A tryptophan ends the chain of the target, a cupin type-2 domain-containing protein from an Acidobacteriota bacterium, and lies within the site studied here. The binder was an antibody Fv. All structures and binding outcomes described below were predicted by computation, and none came from an assay.

Target sequence: MSAARLERWDPKDGPPTEKRMMGLMEAEGYEVAVYAYREGTAFPPHEHSQAKCDGVLEGVLRITVGSESWDLGAGDRLYLPAGARHSAQVVGAKTVVSLDGTRW

Starting Fv: VH: EVQLVQSGAEVKKPGESLKISCKGSGYDFTDYYIGWVRQMPGKGLEWMGIIRPKSSRTRYSPSFQGQVTISADKSISTAYLQWSSLKASDTAMYYCARMTSKYHAFDFWGQGTLVTVSS VL: DIQMTQSPSSLSASVGDRVTITCRASQSVLIDLNWYQQKPGKAPKLLIYAADNLQSGVPSRFSGSGSGTDFTLTISSLQPEDFATYYCQQNYGFRGTFGQGTKVEVK

Modelled complex:
């Protein structure tokens, strides 16, 4: 059983835009940074001392925790508790725009 | 045009207090973090901390936590760096810089404020 | 605290040389790594952000590469105005660190 929690974008909030996704994540207490990851980008297993929320605005980012994986597309957010060891990789040819949330 | 204008050079004695300023113009001040960077004479750059003027939230390097206070007054688009009691080892150039919430890069810098602390 | 180690701490080069400067983080910073140039008496200037993105107005002879812990700044053909000190800087988790700097001097 993974400690990771996936949330999909609620269509009632309109299309997932950078402003809307950042606003949602900031309202939940995350400091948000925006990154672009090109095709072929991969991050080996790592962990953070802070809780994280990995949001995706564009492209598909695969996040793996233990034996479980999630493919995050537009509007998807994966919530990781402090210390959760995970890896990530870009899926397909489209550049991923990632909203990287850190909770303090 | 984006500008960060810092207060003028300071000559102080150990034990004195000091507050230096960084005024931003040419952009929406509350859209960006402001960071402070120390450079001791002949030495490299040291990340001191940042503030988000919109919320007044601060983040300090462990080396500077409790040693300085970073603050902002968003009504006048100004950030501050403050010491309650200066030491000779605080002699340095101090830069402010604007940091985007995207990519965390310091894209515009103030001209620097030279602080000299000597008896 | 994430430590950033630059190599070399200084180098001598001639105009036209290819210059490579490396930066190593003590733990992964993903792509949250920036490069700055500083000339004596001047404020630093942003060159590269997020590992490999060229800042507007910076000549294309500058490039960055890397992710995780190992990063490289390359100047493909050194120009007279490129003699300066270069710093890497990470800001992962909103707690930044600069490398100690690399001074590029005329040979």
């Amino acid at each position: 059983m993974s400690a990771a929690r996936l949330e999909r974008w609620d269509p009632k909030d309109g299309p997932p835009t950078e402003k809307r996704m950042m606003g949602l994540m900031e309202a939940e207490g995350y400091e948000v940074a925006v990154y672009a990851y090109r095709e072929g980008t991969a991050f080996p297993p790592h962990e953070h001392s802070q809780a994280k929320c990995d949001g995706v605005l564009e492209g598909v980012l695969r996040i793996t925790v233990g034996s479980e994986s999630w493919d995050l597309g537009a509007g998807d957010r994966l919530y990781l508790p402090a210390g959760a060891r995970h890896s990530a990789q870009v899926v397909g040819a489209k550049t991923v725009v990632s909203l990287d949330g850190t909770r303090w | 045009e984006v500008q960060l204008v810092q207060s003028g050079a300071e000559v102080k004695k150990p034990g004195e207090s000091l507050k230096i300023s960084c005024k931003g113009s040419g952009y929406d001040f509350t859209d960006y973090y402001i960071g402070w960077v120390r450079q001791m004479p002949g030495k490299g750059l040291e990340w001191m901390g940042i503030i988000r003027p919109k919320s007044s939230r601060t983040r300090y390097s462990p080396s500077f936590q409790g040693q300085v206070t970073i603050s902002a007054d968003k009504s006048i688009s100004t950030a501050y760096l403050q010491w309650s009691s200066l030491k000779a080892s605080d002699t340095a150039m101090y830069y402010c810089a604007r940091m985007t919430s995207k990519y965390h890069a310091f894209d515009f810098w103030g001209q620097g404020t030279l602080v000299t602390v000597s008896s | 605290d994430i430590q950033m180690t630059q190599s070399p701490s200084s180098l001598s080069a001639s105009v036209g040389d290819r210059v490579t400067i490396t930066c190593r983080a003590s733990q992964s910073v993903l792509i949250d790594l920036n490069w700055y140039q500083q000339k004596p008496g001047k404020a630093p200037k942003l060159l590269i952000y997020a590992a490999d993105n060229l800042q507007s107005g910076v000549p294309s002879r500058f490039s960055g590469s890397g992710s995780g812990t190992d990063f490289t700044l390359t100047i493909s053909s050194l120009q007279p105005e490129d003699f300066a000190t270069y710093y890497c800087q990470q800001n992962y988790g909103f707690r930044g660190t600069f490398g100690q700097g690399t001074k590029v001097e005329v040979k």

Residues are numbered sequentially along each chain. Binder residues carry VH or VL, and unprefixed residues belong to the target. In the starting model, VH met the acidic E18, E26 and E31, while CDR-H3 and CDR-L1 converged on Y35. CDR-L1 also reached F43 and H46, and CDR-L3 spanned from H48 to the terminal W104. Each trial altered the best design so far, called the parent.

The first trial, VL D32A in CDR-L1, improved predicted binding. The aspartate had both hydrogen-bonded to Y35 and rested against it, whereas alanine kept only the packing. The bond may not have repaid the cost of stripping water from a carboxylate beside an aromatic ring. This variant became the parent.

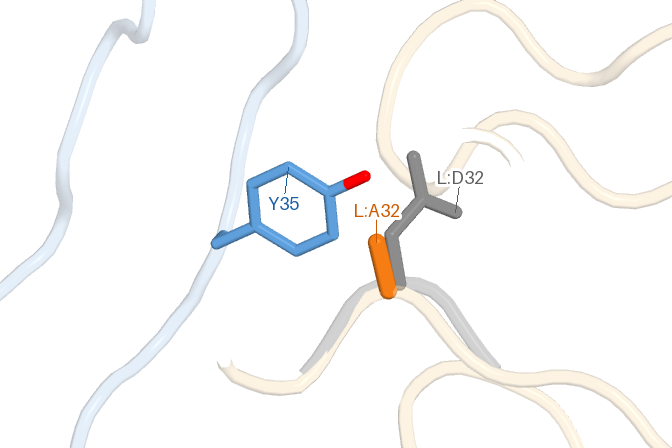
VL D32A beside Y35, with the old side chain in gray, the new one in orange and target residues in blue. Dashes in these pictures mark polar contacts in a single prediction; a bond that most other predictions lack is treated as absent in the text.

For VH R59K+H104N, predicted affinity rose. In CDR-H2, lysine retained the arginine's salt bridge to E31 and lay against that glutamate, but no longer reached W104. In CDR-H3, histidine had packed on A33, while asparagine only grazed A33 and Y35. VL Y92 also gained contact with T102. Neither swap could be credited alone, and both were carried forward.

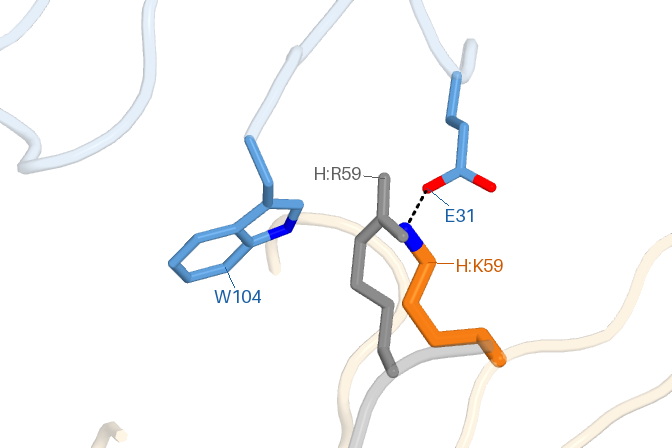
VH R59K near E31 and W104.

VH R52K+N104D made the Fv far less adherent in the prediction. The parent's VH R52, in CDR-H2, formed a salt bridge with E26, and VH N104 lightly touched A33 and Y35. The variant could not be placed reliably on the target. A shorter cation might have missed E26, or a new carboxylate might have been unwelcome beside the strand.

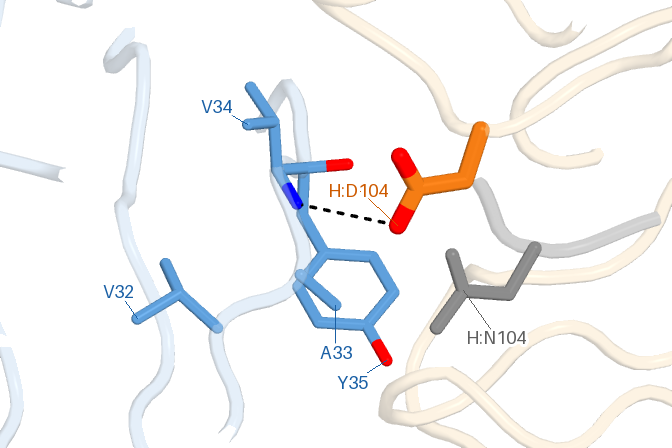
VH N104D alongside V32, A33, V34 and Y35.

With VH K59R+VL G93N, the modelled interaction was strengthened. The restored arginine bridged to E31 and again lay on W104. In CDR-L3, asparagine preserved the glycine's backbone hydrogen bond to W104 and added packing against it. VL F94 took up contact with T102 as VL Y92 lost it, and VH R57 gave up its salt bridge to E31. Fuller coverage of the tryptophan was a plausible source of the gain, and the pair entered the parent.

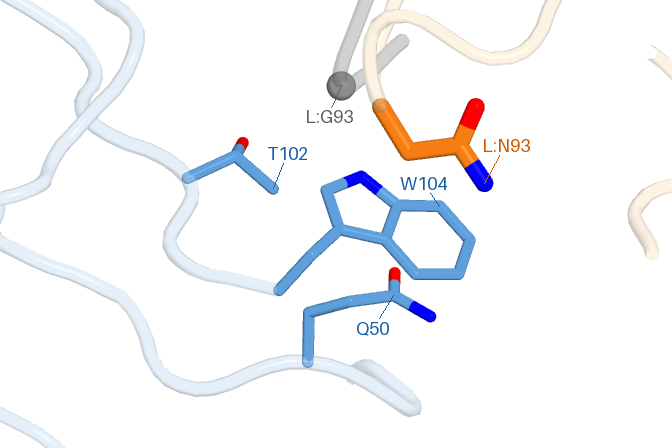
VL G93N among Q50, T102 and W104.

VH N104G greatly reduced predicted binding. The asparagine had only brushed A33 and Y35, and glycine made no lasting contact. Changes also appeared in CDR-L3: VL Y92 left D100, VL F94 left T102, and VL N93 formed hydrogen bonds to K52 and T102. So large a penalty suggested that the side chain helped to shape CDR-H3 or support its neighbors, a role that flexible glycine would fill poorly.

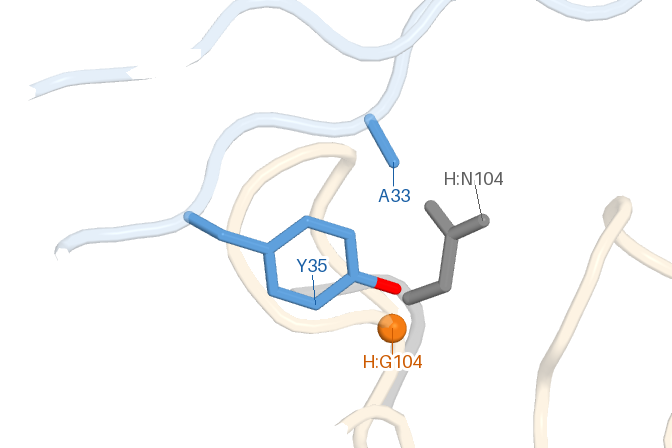
VH N104G next to A33 and Y35.

Computed affinity fell sharply for VL A32V+R95S. Valine packed on Y35 as alanine had, but serine in CDR-L3 lost the arginine's contact with W104. VL I31 came away from Y35 and VL L30 from H46, while the salt bridge to E31 passed from VH R59 to VH R57. Crowding by the branched valine or uncovering of the tryptophan could have outweighed the new hydrogen bonds to A36 and K52.

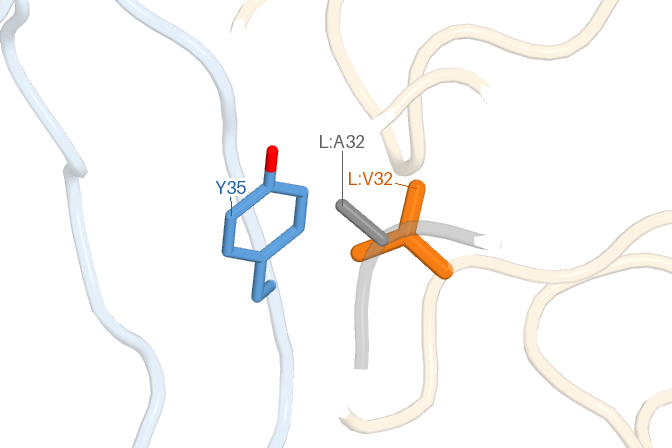
VL A32V against Y35.

VL Y92F+F94Y left the Fv much less able to hold the target in the model. In the parent's CDR-L3, VL Y92 packed against and hydrogen-bonded to H48, K52 and D100, while VL F94 covered E31, V32, A33 and T102. The swaps removed a hydroxyl from a polar cluster and added one at a less polar patch. No dependable complex emerged, so neither change could be examined separately.

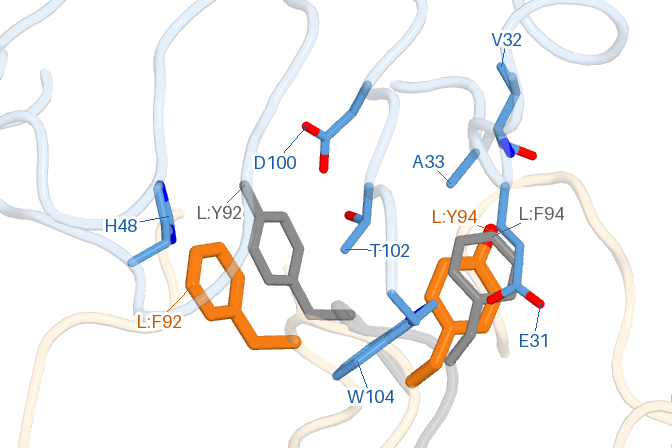
VL Y92F+F94Y with E31, V32, A33, H48, D100, T102 and W104.

In the VH R57S+VL F94Y variant, the predicted interaction was severely weakened. Serine in CDR-H2 scarcely reached E31, on which the arginine had rested. Tyrosine kept only E31 of the phenylalanine's four partners, and VL N93 lost its backbone bond to W104. The extra hydroxyl may have displaced the ring, although the loss of a cation near E31 could also have contributed.

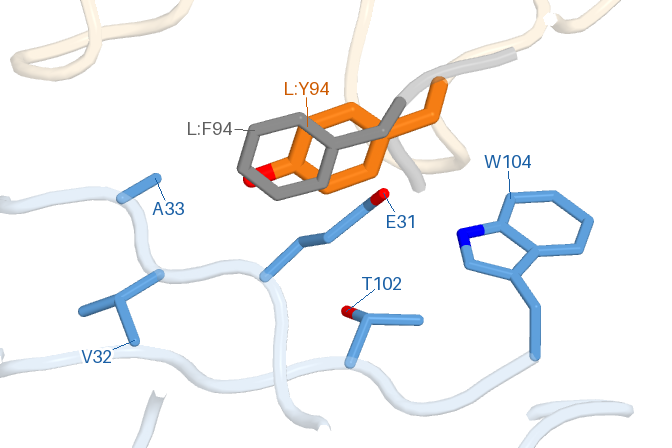
VL F94Y near E31, V32, A33, T102 and W104.

VH R59S+VL L30S lowered predicted binding substantially. The VH serine lost the salt bridge to E31 and barely met W104, while the VL serine, in CDR-L1, kept F43 but not H46. VL Y92 also separated from D100. VH R57 took over the bridge and VL N93 bonded to H48 and K52, but these gains apparently could not replace two larger side chains lying on aromatic rings.

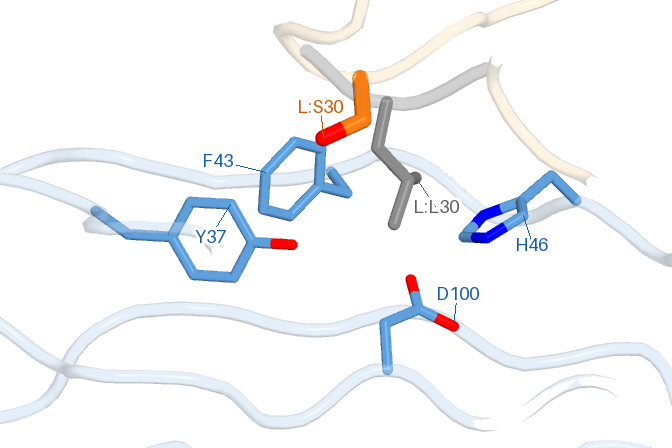
VL L30S with Y37, F43, H46 and D100.

The affinity expected of VH Y103W+VL L30V was heavily compromised. VH Y103, in CDR-H3, had packed on Y35 and made a backbone-to-backbone hydrogen bond with V34, and VL L30 had covered F43 and H46. The variant had no well-defined bound position. A bulkier indole might have disturbed the backbone pairing, or the shorter valine might have fitted the two rings poorly.

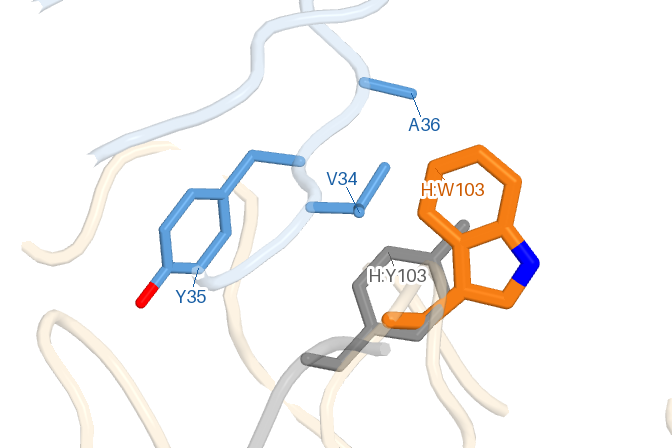
VH Y103W beside V34, Y35 and A36.

VL L30D was predicted to make the Fv cling far more weakly. The leucine's packing on F43 and H46 gave way to a model with no trustworthy docking position. Here a single swap was responsible. Aspartate is similar in shape to leucine but charged, so the result suggested that this aromatic patch, with the acidic D100 nearby, favored a nonpolar partner.

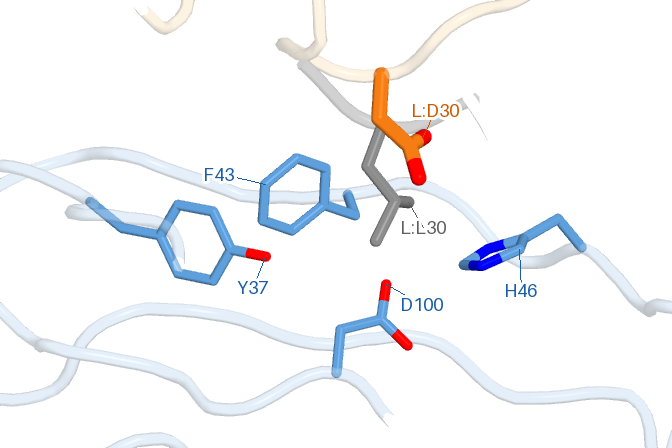
VL L30D near Y37, F43, H46 and D100.

With VL N93I, the computed interaction was weakened. Isoleucine retained both the backbone bond to W104 and the packing against it, and added contact with T102. The contacts therefore did not explain the decline, and touching more of the target was no guarantee of a better design.

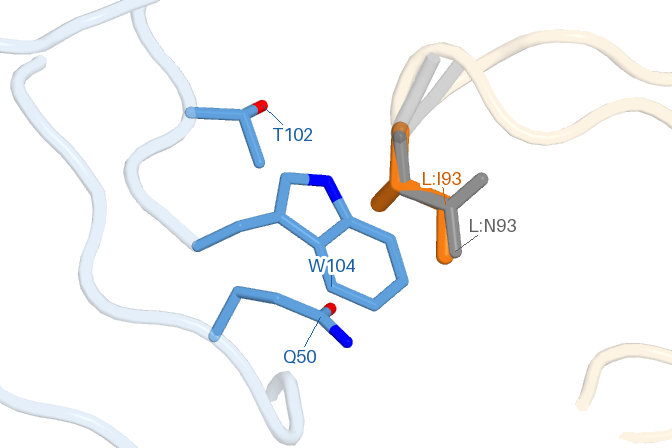
VL N93I among Q50, T102 and W104.

VL S28H+N93G markedly reduced predicted binding. In CDR-L1, serine had only skimmed H46 and H48, whereas histidine packed on F43 and H46. Glycine kept the backbone bond to W104 but lost the packing, and VL F94 slipped off T102. This reversed the contact gains seen when VL N93 was introduced, consistent with a useful role for the asparagine, though the histidine might have carried its own cost.

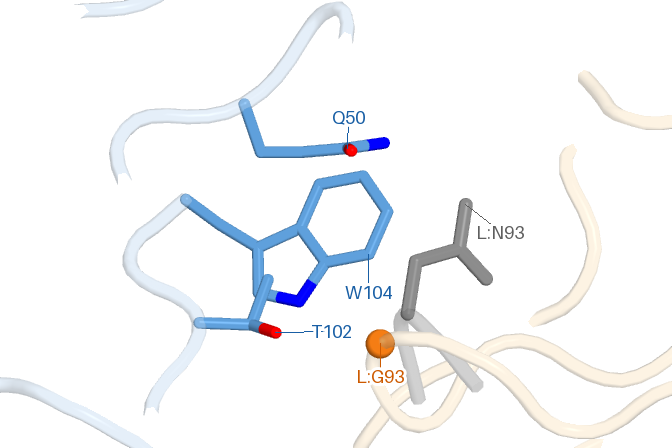
VL N93G with Q50, T102 and W104.

Predicted affinity dropped steeply for VH R59N+VL F94L. Asparagine barely reached E31, replacing both the salt bridge and the W104 contact, and leucine retained only A33 from the phenylalanine's patch. VH Y33, in CDR-H1, also lost its hydrogen bond to E31. New bonds to Y35, K52 and T102 did not compensate, which suggested that the grip around E31 mattered more.

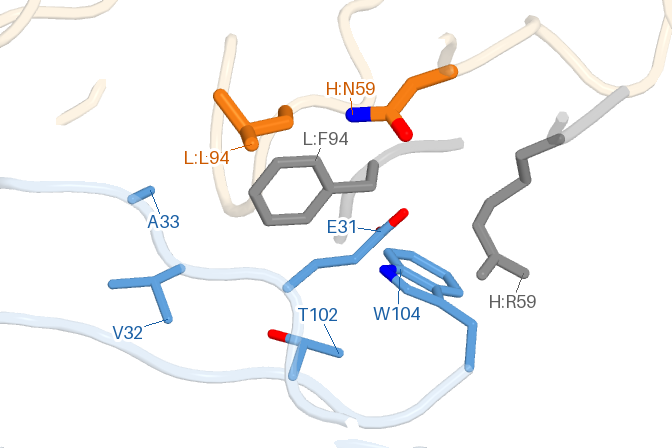
VH R59N+VL F94L around E31, V32, A33, T102 and W104.

VH Y103N+VL F94R rendered the modelled Fv far less adherent. Asparagine preserved the V34 backbone pairing and the Y35 contact, and added a bond to the backbone of A36. Arginine bonded to the backbone of V32 and touched A33, but abandoned E31 and T102. Despite gains elsewhere, VH R52 lost E26, and VH Y33 and VH R57 both lost E31. Replacing the two rings seemed to have shifted the Fv off its acidic anchors.

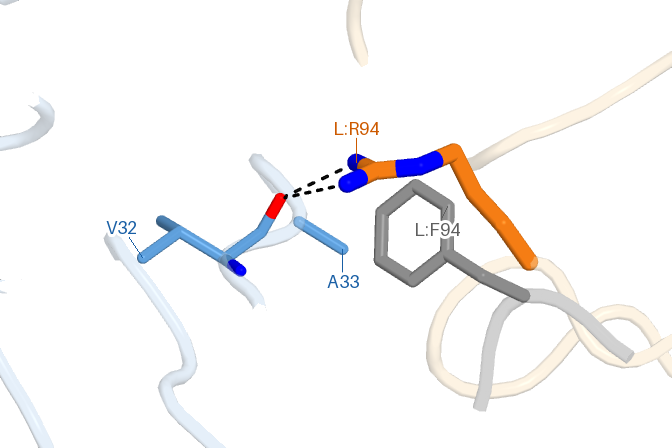
VL F94R near V32 and A33, with the old binder superimposed on the new pose.

In the VH R59M+VL Y92F variant, the predicted interaction was weakened. Methionine still lay on W104, and VH R57 assumed the lost salt bridge to E31. Phenylalanine packed on H48 and K52, but lost all of the tyrosine's hydrogen bonds and its contact with D100. The retained packing may explain why the penalty was smaller than in the other trials involving VH R59 swaps to neutral residues.

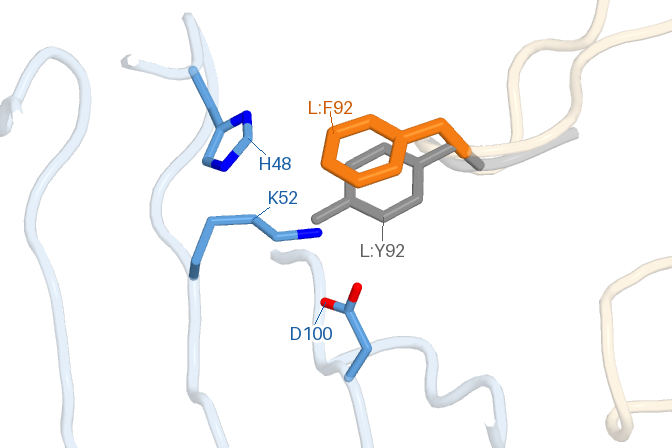
VL Y92F facing H48, K52 and D100.

VH S55K+VL V29I improved predicted binding. Neither position, in CDR-H2 and CDR-L1 respectively, made steady contact with the target before or after. VL Y92 even lost its hydrogen bond to H48, and VL F94 its contact with A33, so the contacts did not account for the gain. Long-range attraction to the target's glutamates or better internal packing of CDR-L1 remained conjectures. Both swaps were kept.

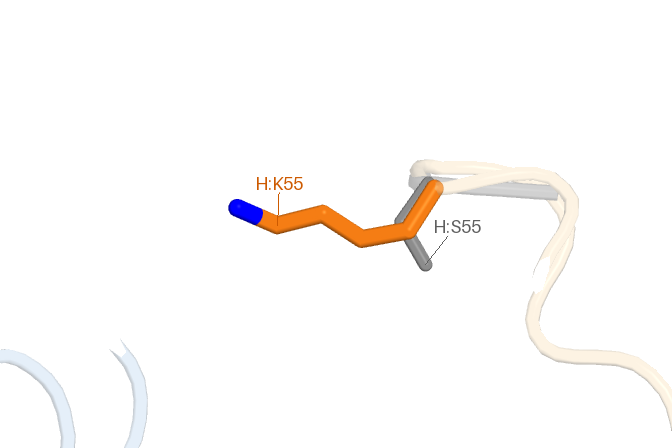
VH S55K, with no target residue close enough to be drawn.

This variant was the best overall. It carried VH S55K+H104N and VL V29I+D32A+G93N, had a confidently modelled interface, and was predicted to bind far better than the starting Fv.

Final Fv: VH: EVQLVQSGAEVKKPGESLKISCKGSGYDFTDYYIGWVRQMPGKGLEWMGIIRPKKSRTRYSPSFQGQVTISADKSISTAYLQWSSLKASDTAMYYCARMTSKYNAFDFWGQGTLVTVSS VL: DIQMTQSPSSLSASVGDRVTITCRASQSILIALNWYQQKPGKAPKLLIYAADNLQSGVPSRFSGSGSGTDFTLTISSLQPEDFATYYCQQNYNFRGTFGQGTKVEVK

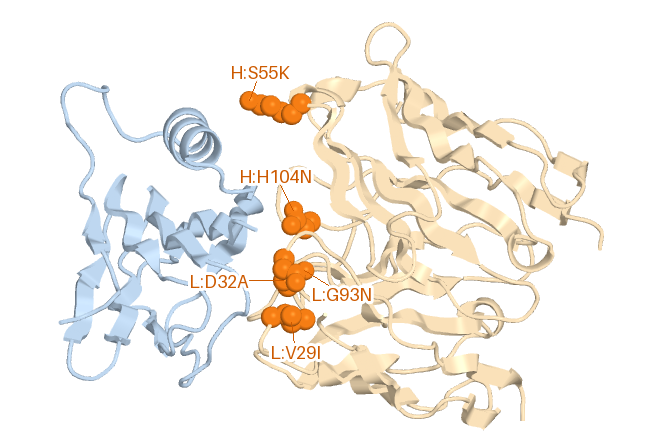
The whole final complex, with the target in pale blue, the binder in pale orange and side chains that differ from the start as orange spheres.

Taken together, the predictions favored a binder that met the target's acidic residues with cations and covered its rings with fitted side chains. VH R52 paired with E26, VH K102 with E18, and VH R59 with E31, supported by VH Y33 and VH R57, while VL D52 answered R38. Lysine was also accommodated at VH 59, though only arginine combined the salt bridge with packing on W104. Around Y35, the preferred set was VH Y103 with its backbone paired to V34, a nonpolar VL I31 and a small, uncharged VL A32. Leucine at VL 30 suited F43 and H46. In CDR-L3, the models favored tyrosine at VL 92 for K52 and D100, phenylalanine at VL 94 for E31, V32 and T102, and VL N93 and VL R95 against W104.

Single swaps argued against aspartate at VL 30 or VL 32, glycine at VH 104 and isoleucine at VL 93. Paired swaps argued, less directly, against neutral residues at VH 59 and against replacing VL Y92, VL F94 or VH Y103. New hydrogen bonds repeatedly failed to rescue variants that had lost established contacts, so the predictions favored preserving these anchors and making modest changes around them.